The starting design is a 78-residue minibinder that lies against the Fic protein (filamentation induced by cAMP) of Bifidobacterium. Its long second helix makes most of the contacts across a largely helical surface, with support from the first.

Target sequence: MPCVRGFRSRQMRDLCSCIDDWAYLATMEKQIEAWKELRRLDALMRRLGNRYPIVRAFSRLESKISCSLDGYDASLEDVLSYPERYIIERRRTVGSERAILNYLYTLGYGTVMVRGGQPLDWKFVRELHRQLCDGLTAAEPVLVAPRNMASGTMDDLFAWWDNNDISDSVIDDIIRFHYRFLALRPFAQGTGRMSRLLLLLQLIARGVLHEPILTMSIWLEGNIAEYRTCLDEAILRGNEQPLLMFFHDGFSDCAGAACNSVVSHSDSYRM

Starting design: MSRLERALRLREEARRLWEEEKRAVREIRRNAGRLSPEEARREEERVRRIFRRENKRLWGPAFLYYIQYSEEERRRRR

Modelled complex:
Amino acid sequence: MPCVRGFRSRQMRDLCSCIDDWAYLATMEKQIEAWKELRRLDALMRRLGNRYPIVRAFSRLESKISCSLDGYDASLEDVLSYPERYIIERRRTVGSERAILNYLYTLGYGTVMVRGGQPLDWKFVRELHRQLCDGLTAAEPVLVAPRNMASGTMDDLFAWWDNNDISDSVIDDIIRFHYRFLALRPFAQGTGRMSRLLLLLQLIARGVLHEPILTMSIWLEGNIAEYRTCLDEAILRGNEQPLLMFFHDGFSDCAGAACNSVVSHSDSYRM
Amino acid sequence: MSRLERALRLREEARRLWEEEKRAVREIRRNAGRLSPEEARREEERVRRIFRRENKRLWGPAFLYYIQYSEEERRRRR
Repeated sequence: MPCVRGFRSRQMRDLCSCIDDWAYLATMEKQIEAWKELRRLDALMRRLGNRYPIVRAFSRLESKISCSLDGYDASLEDVLSYPERYIIERRRTVGSERAILNYLYTLGYGTVMVRGGQPLDWKFVRELHRQLCDGLTAAEPVLVAPRNMASGTMDDLFAWWDNNDISDSVIDDIIRFHYRFLALRPFAQGTGRMSRLLLLLQLIARGVLHEPILTMSIWLEGNIAEYRTCLDEAILRGNEQPLLMFFHDGFSDCAGAACNSVVSHSDSYRM
Repeated sequence: MSRLERALRLREEARRLWEEEKRAVREIRRNAGRLSPEEARREEERVRRIFRRENKRLWGPAFLYYIQYSEEERRRRR
């Protein structure tokens, strides 16, 4: 398998005498907790009669923060207030408002298409990227190390993603896709936003969630220095374990908090 | 205080707890001494559970206030 560096080496490294037993067990425990919280969130959402208030708020939170990480700033007050028609009329907007509305549109469109059976392949990802960046010209902040250690192609990455049925975790596969996608950096602009949007769409594509309601960008923003360090370890030094644990914690915290808000939201309607 | 202002305050407090958790974990690692790897892992997870429980207590209401504010604005601007 000619591929992204480390696929076979990682399996050997995990089995080698260099494996730290407590780090491996901690990683497994965090993975299990992340899975449990994500599945609990999905189950709570499926029991709601009207999911739209939650979907509306969480997709806007994610869009605002994800775009902010790429230098597109707007007030959270404004983003939460945008009428739904703005998403349709987004081509009348510019700058940060345009970026955020593009993100909202792209996330909604991607969710519908993926739930409808659209493969999340390289061709479709290029379509999503075109929509995400439509009418934007700004240079983006660099959130990852320069791409000079990457190997393989986008075709290789998607071939791996499509054929990866031997992984111990869907969650870990999504995290591995995330850093490998960033290492390849296939777009001149919008790779960061695209990578964060894909986290949600991949959870939906693999049936972990059914609505775009995980606000991982809040976790990334609040822990940006650790994220960058872990990402460098994975991309530049072939050590993915810190990044896996980082995302496990993020999934657990974000999903768990979302669960609490969904329960509270449901209780207020019964009263 | 508005629901949005309440959510932002809770978010800031939750962010501080993330930093406190990181400091607590670093302190455990600095004071590991003769702890076995398994003992150190258990102590880190014990501390993380304390902080994670408190952190969820803050984020849950913050997200709820965001949902409520978003609904208020949808109705106001319909």

The binder's W59, F63, Y66 and I67 cover a nonpolar patch that includes target F58, L61 and I218. To one side, binder R52 pairs with target D249 and D253; to the other, binder S70 hydrogen-bonds to target R56. All structures and effects described here come from a structure prediction model, and real binding may differ.

Each mutant is built on, and compared with, the best design so far, called the working design.

## Positions 11 and 66

Binder R11 forms a salt bridge with target E221, and binder Y66 rests on target L61 and L76. Does predicted binding survive R11→N + Y66→V intact?

No, it weakens sharply, and the mutant cannot be placed reliably on the target. Valine may be too short for the leucines, and both new residues are poor helix formers, but their effects cannot be separated. We keep the starting design.

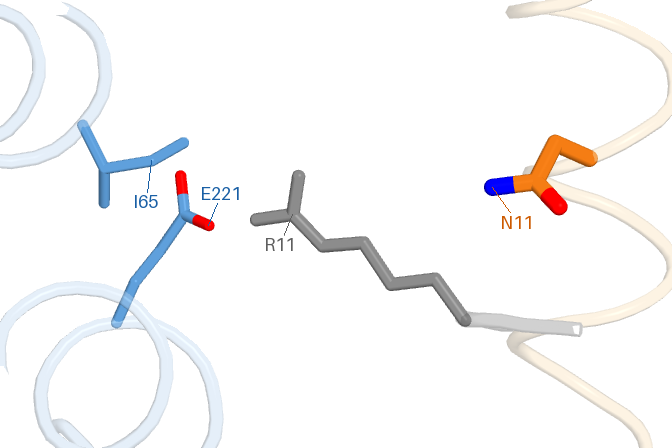
R11→N overlaid on the earlier pose near target I65 and E221, with the old side chain gray, the new one orange and target residues blue. In every panel, a dashed line is a polar contact in that particular model; the text counts only contacts that most of the models share.

## Positions 44 and 70

Binder E44 has no steady partner, while S70 touches target A57 and makes hydrogen bonds, including through backbone, with target R56. Could E44→D + S70→T cost the binder some of its grip?

Yes, the predicted grip loosens greatly, leaving no trustworthy pose, and the mutant is dropped. Threonine keeps the hydroxyl, but its extra methyl may crowd a snug site. Aspartate could also weaken the helix.

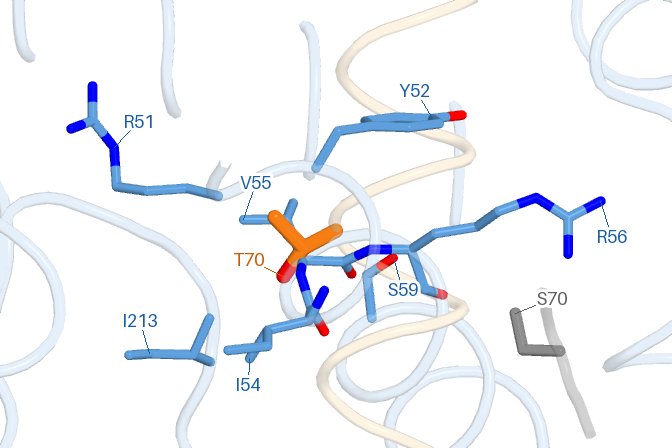
S70→T overlaid on the earlier pose, near target I54, V55 and R56.

## Positions 48 and 63

Binder R48 only grazes target K30 and D249, whereas F63 nestles among target F58, L61, I218, A257 and A258. Would you call R48→H + F63→I a gain or a loss?

A large predicted loss, with no dependable placement, so neither substitution stays. Isoleucine is nonpolar too, but it branches next to the backbone and may suit this helical site badly. The histidine's share is unknown.

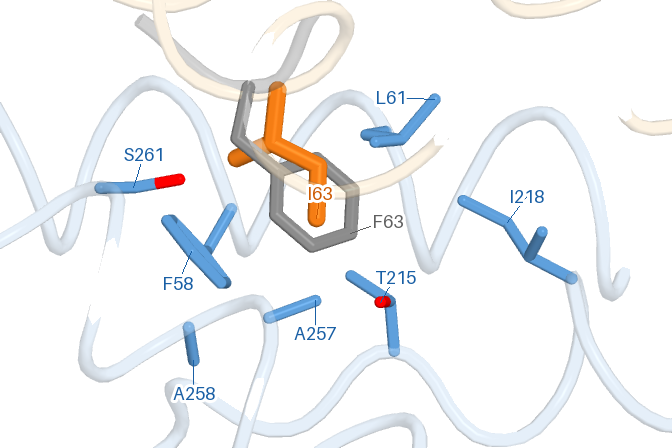
F63→I among target F58, L61, I218, A257 and A258.

## Positions 56 and 64

On the second helix, binder K56 lies against target G256, and L64 against target S264 and H265. Does binding survive K56→R + L64→Y intact?

Yes, and it is predicted to improve. Binder R56 forms a salt bridge with target D253 and touches A257 as well as G256, while Y64 adds target S261 to the leucine's contacts. The charge pair, the broader ring or both could be responsible. This mutant becomes the working design.

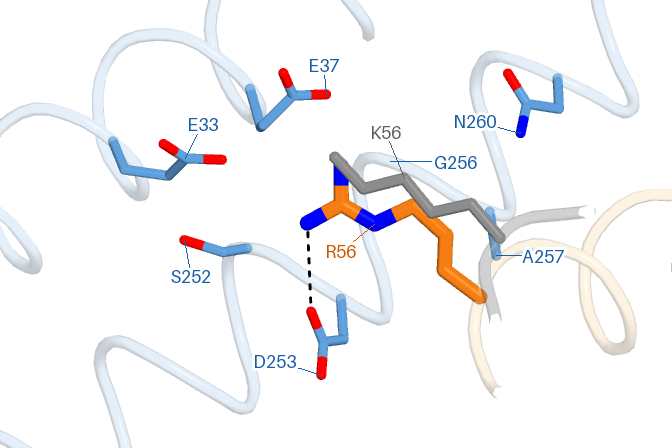
K56→R near target E37, D253, G256 and A257.

## Positions 45 and 77

Binder E45 pairs with target K30 and touches W22, though it sits near the like-charged D249. Binder R77 leans on target S81 and P83. Could E45→W + R77→Y cost some grip?

Yes, the modelled grip loosens. W45 meets target E29 instead, and Y77 only brushes target S81. The rings probably fail to repay the lost salt bridge and packing, and we leave them behind.

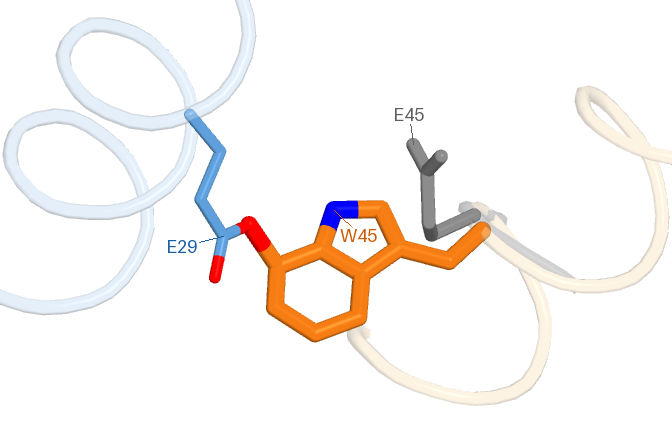
E45→W beside target E29, with the old binder overlaid on the new pose.

## Positions 56 and 70

The binder's R56 bridges to target D253, while its S70 hydrogen-bonds to the target's own R56. Is R56→Q + S70→D a gain or a loss, in your view?

Seemingly a heavy loss: the prediction finds no convincing pose. Glutamine cannot form the salt bridge, and aspartate, despite the arginine nearby, may not fit where serine does. Either could be at fault, and the working design stands.

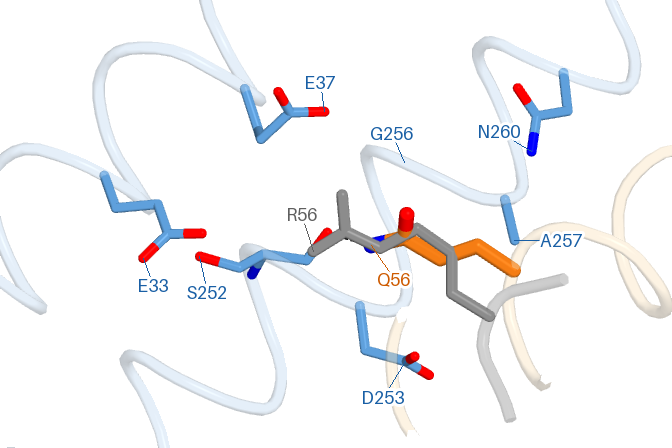
Binder R56→Q near target E37, D253, G256 and A257.

## Positions 63 and 64

Binder F63 occupies the nonpolar patch, and its neighbor Y64 covers target S261, S264 and H265. Does binding come through F63→L + Y64→F intact?

Yes, about intact in the prediction. L63 keeps target F58, A257 and A258 but loses L61 and I218, while F64 keeps the tyrosine's partners and adds target S268. This suggests that neither the ring at 63 nor the hydroxyl at 64 is essential. Without a gain, we retain F63 and Y64.

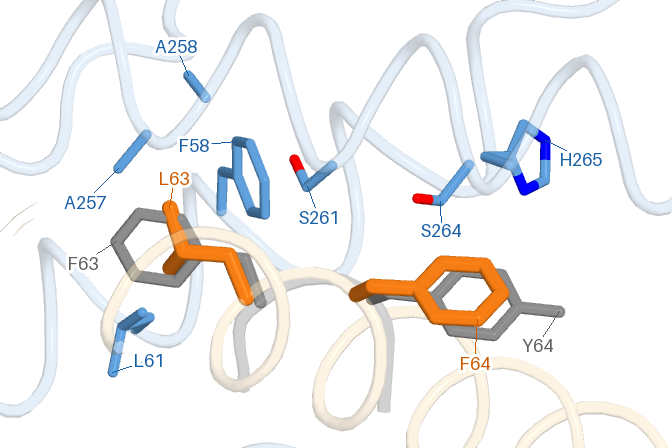
F63→L + Y64→F against target F58, L61, S261, S264 and H265.

## Positions 64 and 70

Binder Y64 lies along target S261, S264 and H265, and S70 is bonded to target R56. Could Y64→L + S70→L loosen the binder's hold?

Yes, the computed hold is far weaker, and no reliable complex emerges. The starting design docks with leucine at 64, so suspicion falls mainly on position 70, where leucine adds bulk and removes the hydroxyl. Neither substitution is kept.

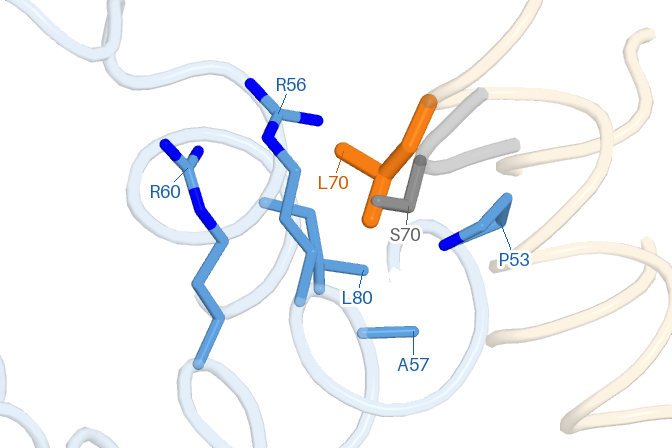
S70→L among target P53, R56, A57 and L80.

## Positions 18 and 74

From the first helix, binder W18 covers target I218, W219 and G222. Binder R74 touches target Y52 and R56, despite sharing the latter's charge. Would you judge W18→Y + R74→N a gain or a loss?

A large loss, as modelled, with the binder's position left uncertain, so we discard it. Both side chains shrink, and lost packing may outweigh any relief from charge repulsion.

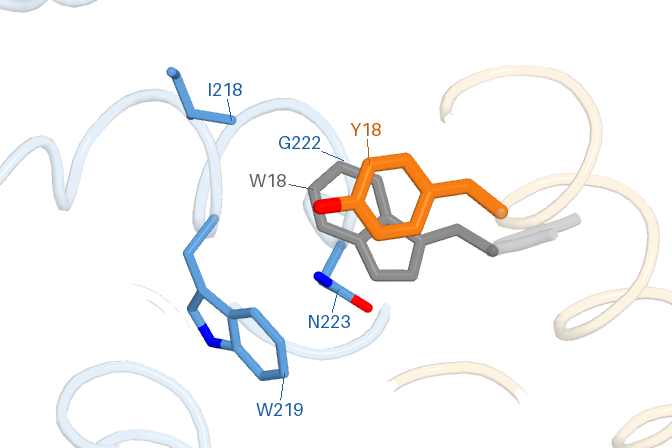
W18→Y beside target I218, W219, G222 and N223.

## Positions 38 and 63

Binder E38 touches target W22 near the like-charged D20, and F63 sits in the patch around target F58. Does binding survive E38→S + F63→L intact?

Yes, it is predicted to stay much the same. S38 has no steady contact, and L63 again holds target F58, A257 and A258. Position 38 appears to contribute little, and leucine again seems adequate at 63. The working design is unchanged.

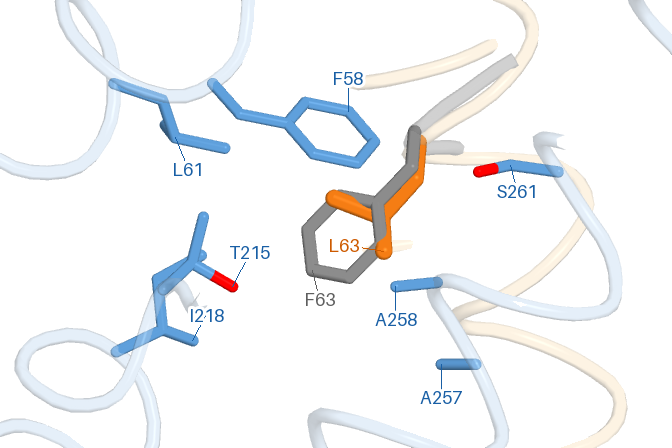
F63→L among target F58, L61, I218, A257 and A258.

## Positions 4 and 66

In the working design, L4 touches only target E77, while Y66 rests on target L61, L76 and L80. Could L4→F + Y66→M cost the binder some of its grip?

No, the predicted grip tightens. F4 reaches target L76 and L80 as well as E77, and M66 keeps the tyrosine's partners. The new ring may cover more nonpolar surface while flexible methionine adapts beside it, though neither earns the credit alone. Both are carried forward.

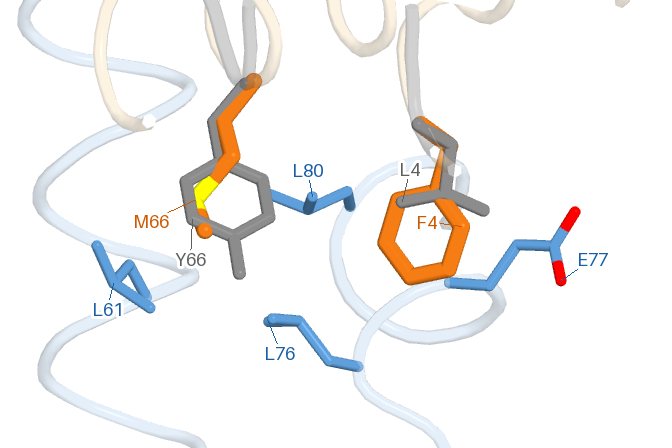
L4→F + Y66→M against target L61, L76, E77 and L80.

## Positions 11 and 71

Binder R11 still forms its salt bridge with target E221, and E71 touches target P53. Is R11→F + E71→D a gain or a loss, would you say?

Seemingly a gain, by the prediction, and both join the working design. F11 merely skims target L76 and D71 stays on target P53, so their own contacts do not explain it. A small shift in seating might: binder M66 gains target A57 and F58 while losing L76, and binder W18 and F63 leave target I218.

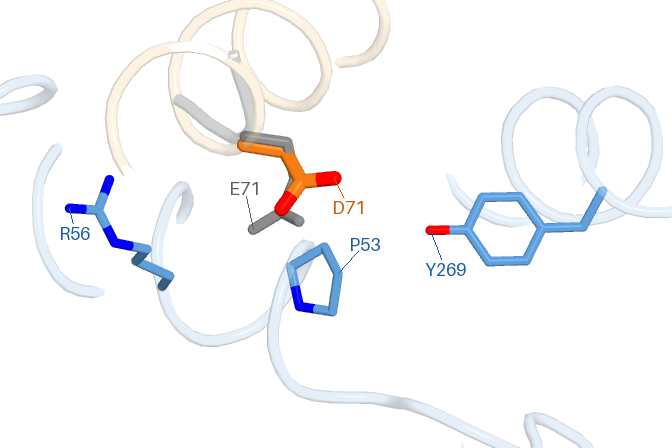
E71→D near target P53, R56 and Y269.

## Positions 38 and 69

Binder E38 rests on target W22, and Y69 on target E77 and L80. Does binding remain intact after E38→R + Y69→F?

Yes, computed binding is about level. R38 makes only faint contact with target W22, and F69 keeps both partners, suggesting that the ring matters more than its hydroxyl. We keep the working design.

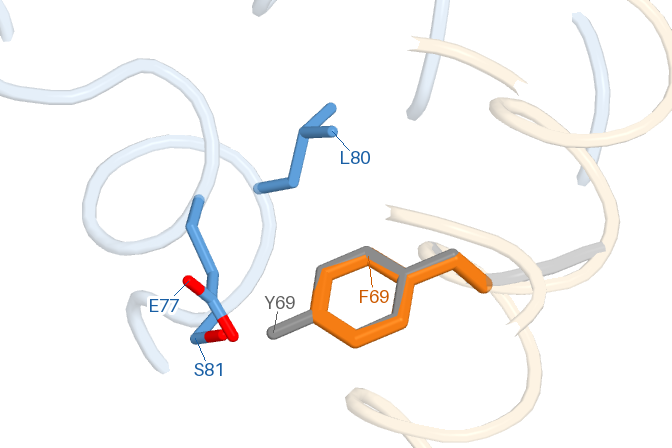
Y69→F beside target E77, L80 and S81.

## Positions 48 and 52

Binder R48 now just reaches target E226, while R52 lies against target W219 and bridges to D249 and D253. Could R48→M + R52→N cost some grip on the target?

Yes, the expected grip loosens severely. M48 grazes target K30 and D249, N52 hardly reaches target D253, and binder E45 loses its salt bridge to target K30. The likeliest cause is that short, neutral asparagine cannot engage the acidic pair, though methionine may contribute. Both are rejected.

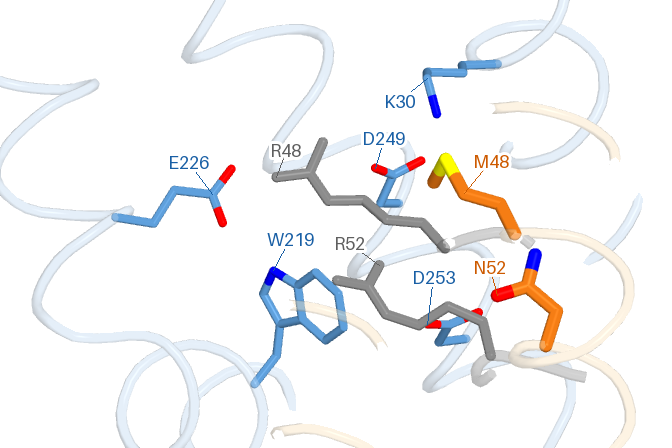
R48→M + R52→N near target K30, W219, E226, D249 and D253.

## Positions 52 and 59

Binder R52 spans target D249 and D253, and W59 sits against target I218. Would you count R52→K + W59→E as a gain or a loss?

A large predicted loss, without a credible pose, so the working design stays. Lysine keeps the charge but may not span both acids as arginine does, and glutamate puts a charge against nonpolar surface. Either might account for the result.

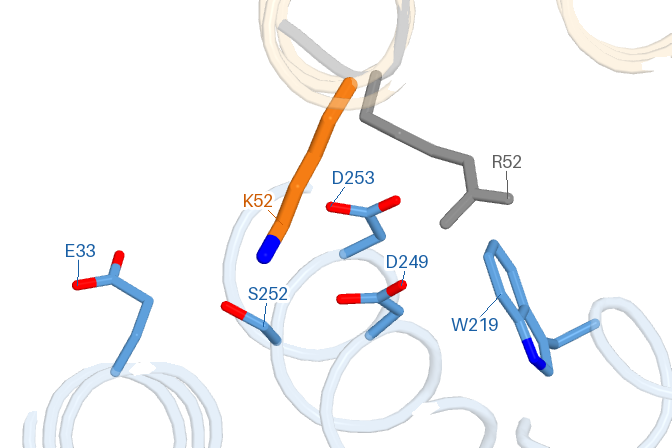
R52→K overlaid on the earlier pose, near target W219, D249 and D253.

## What does this target want?

The best design carries L4→F + R11→F + K56→R + L64→Y + Y66→M + E71→D. It has a confidently modelled interface and is predicted to bind far better than the start.

Final design: MSRFERALRLFEEARRLWEEEKRAVREIRRNAGRLSPEEARREEERVRRIFRRENRRLWGPAFYYMIQYSDEERRRRR

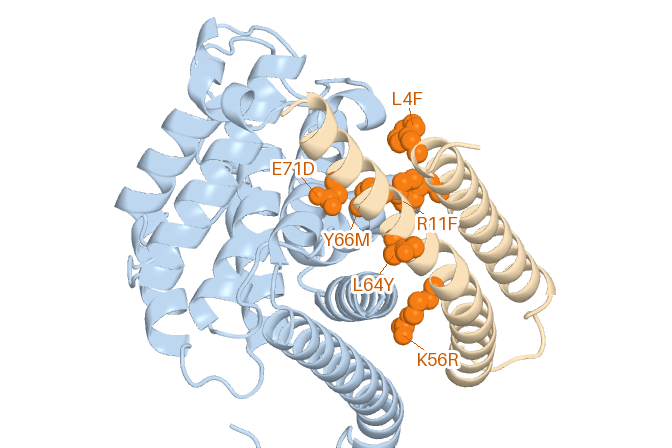
The final complex, with the target pale blue, the binder pale orange and side chains that differ from the start as orange spheres.

Because substitutions come in pairs, preferences at single positions remain inferences. The predictions favor a nonpolar center on the binder: W18 and W59 near target W219 and I218, and I67 with phenylalanine or leucine at 63 over target F58. They favor F4 with M66 on the target's leucines, and accept tyrosine or phenylalanine at 64 and 69. F11 with D71 also helps, for unclear reasons.

Around that center, they favor binder arginines at 52 and 56 facing the target's acidic patch around D253, E45 opposite target K30, R77 by target S81, and a small serine at 70 bonded to target R56. Binder position 38 is permissive. The predictions argue against replacing S70 or R52, placing isoleucine at 63 or valine at 66, putting an acid at 59, or shrinking W18 and R74 together.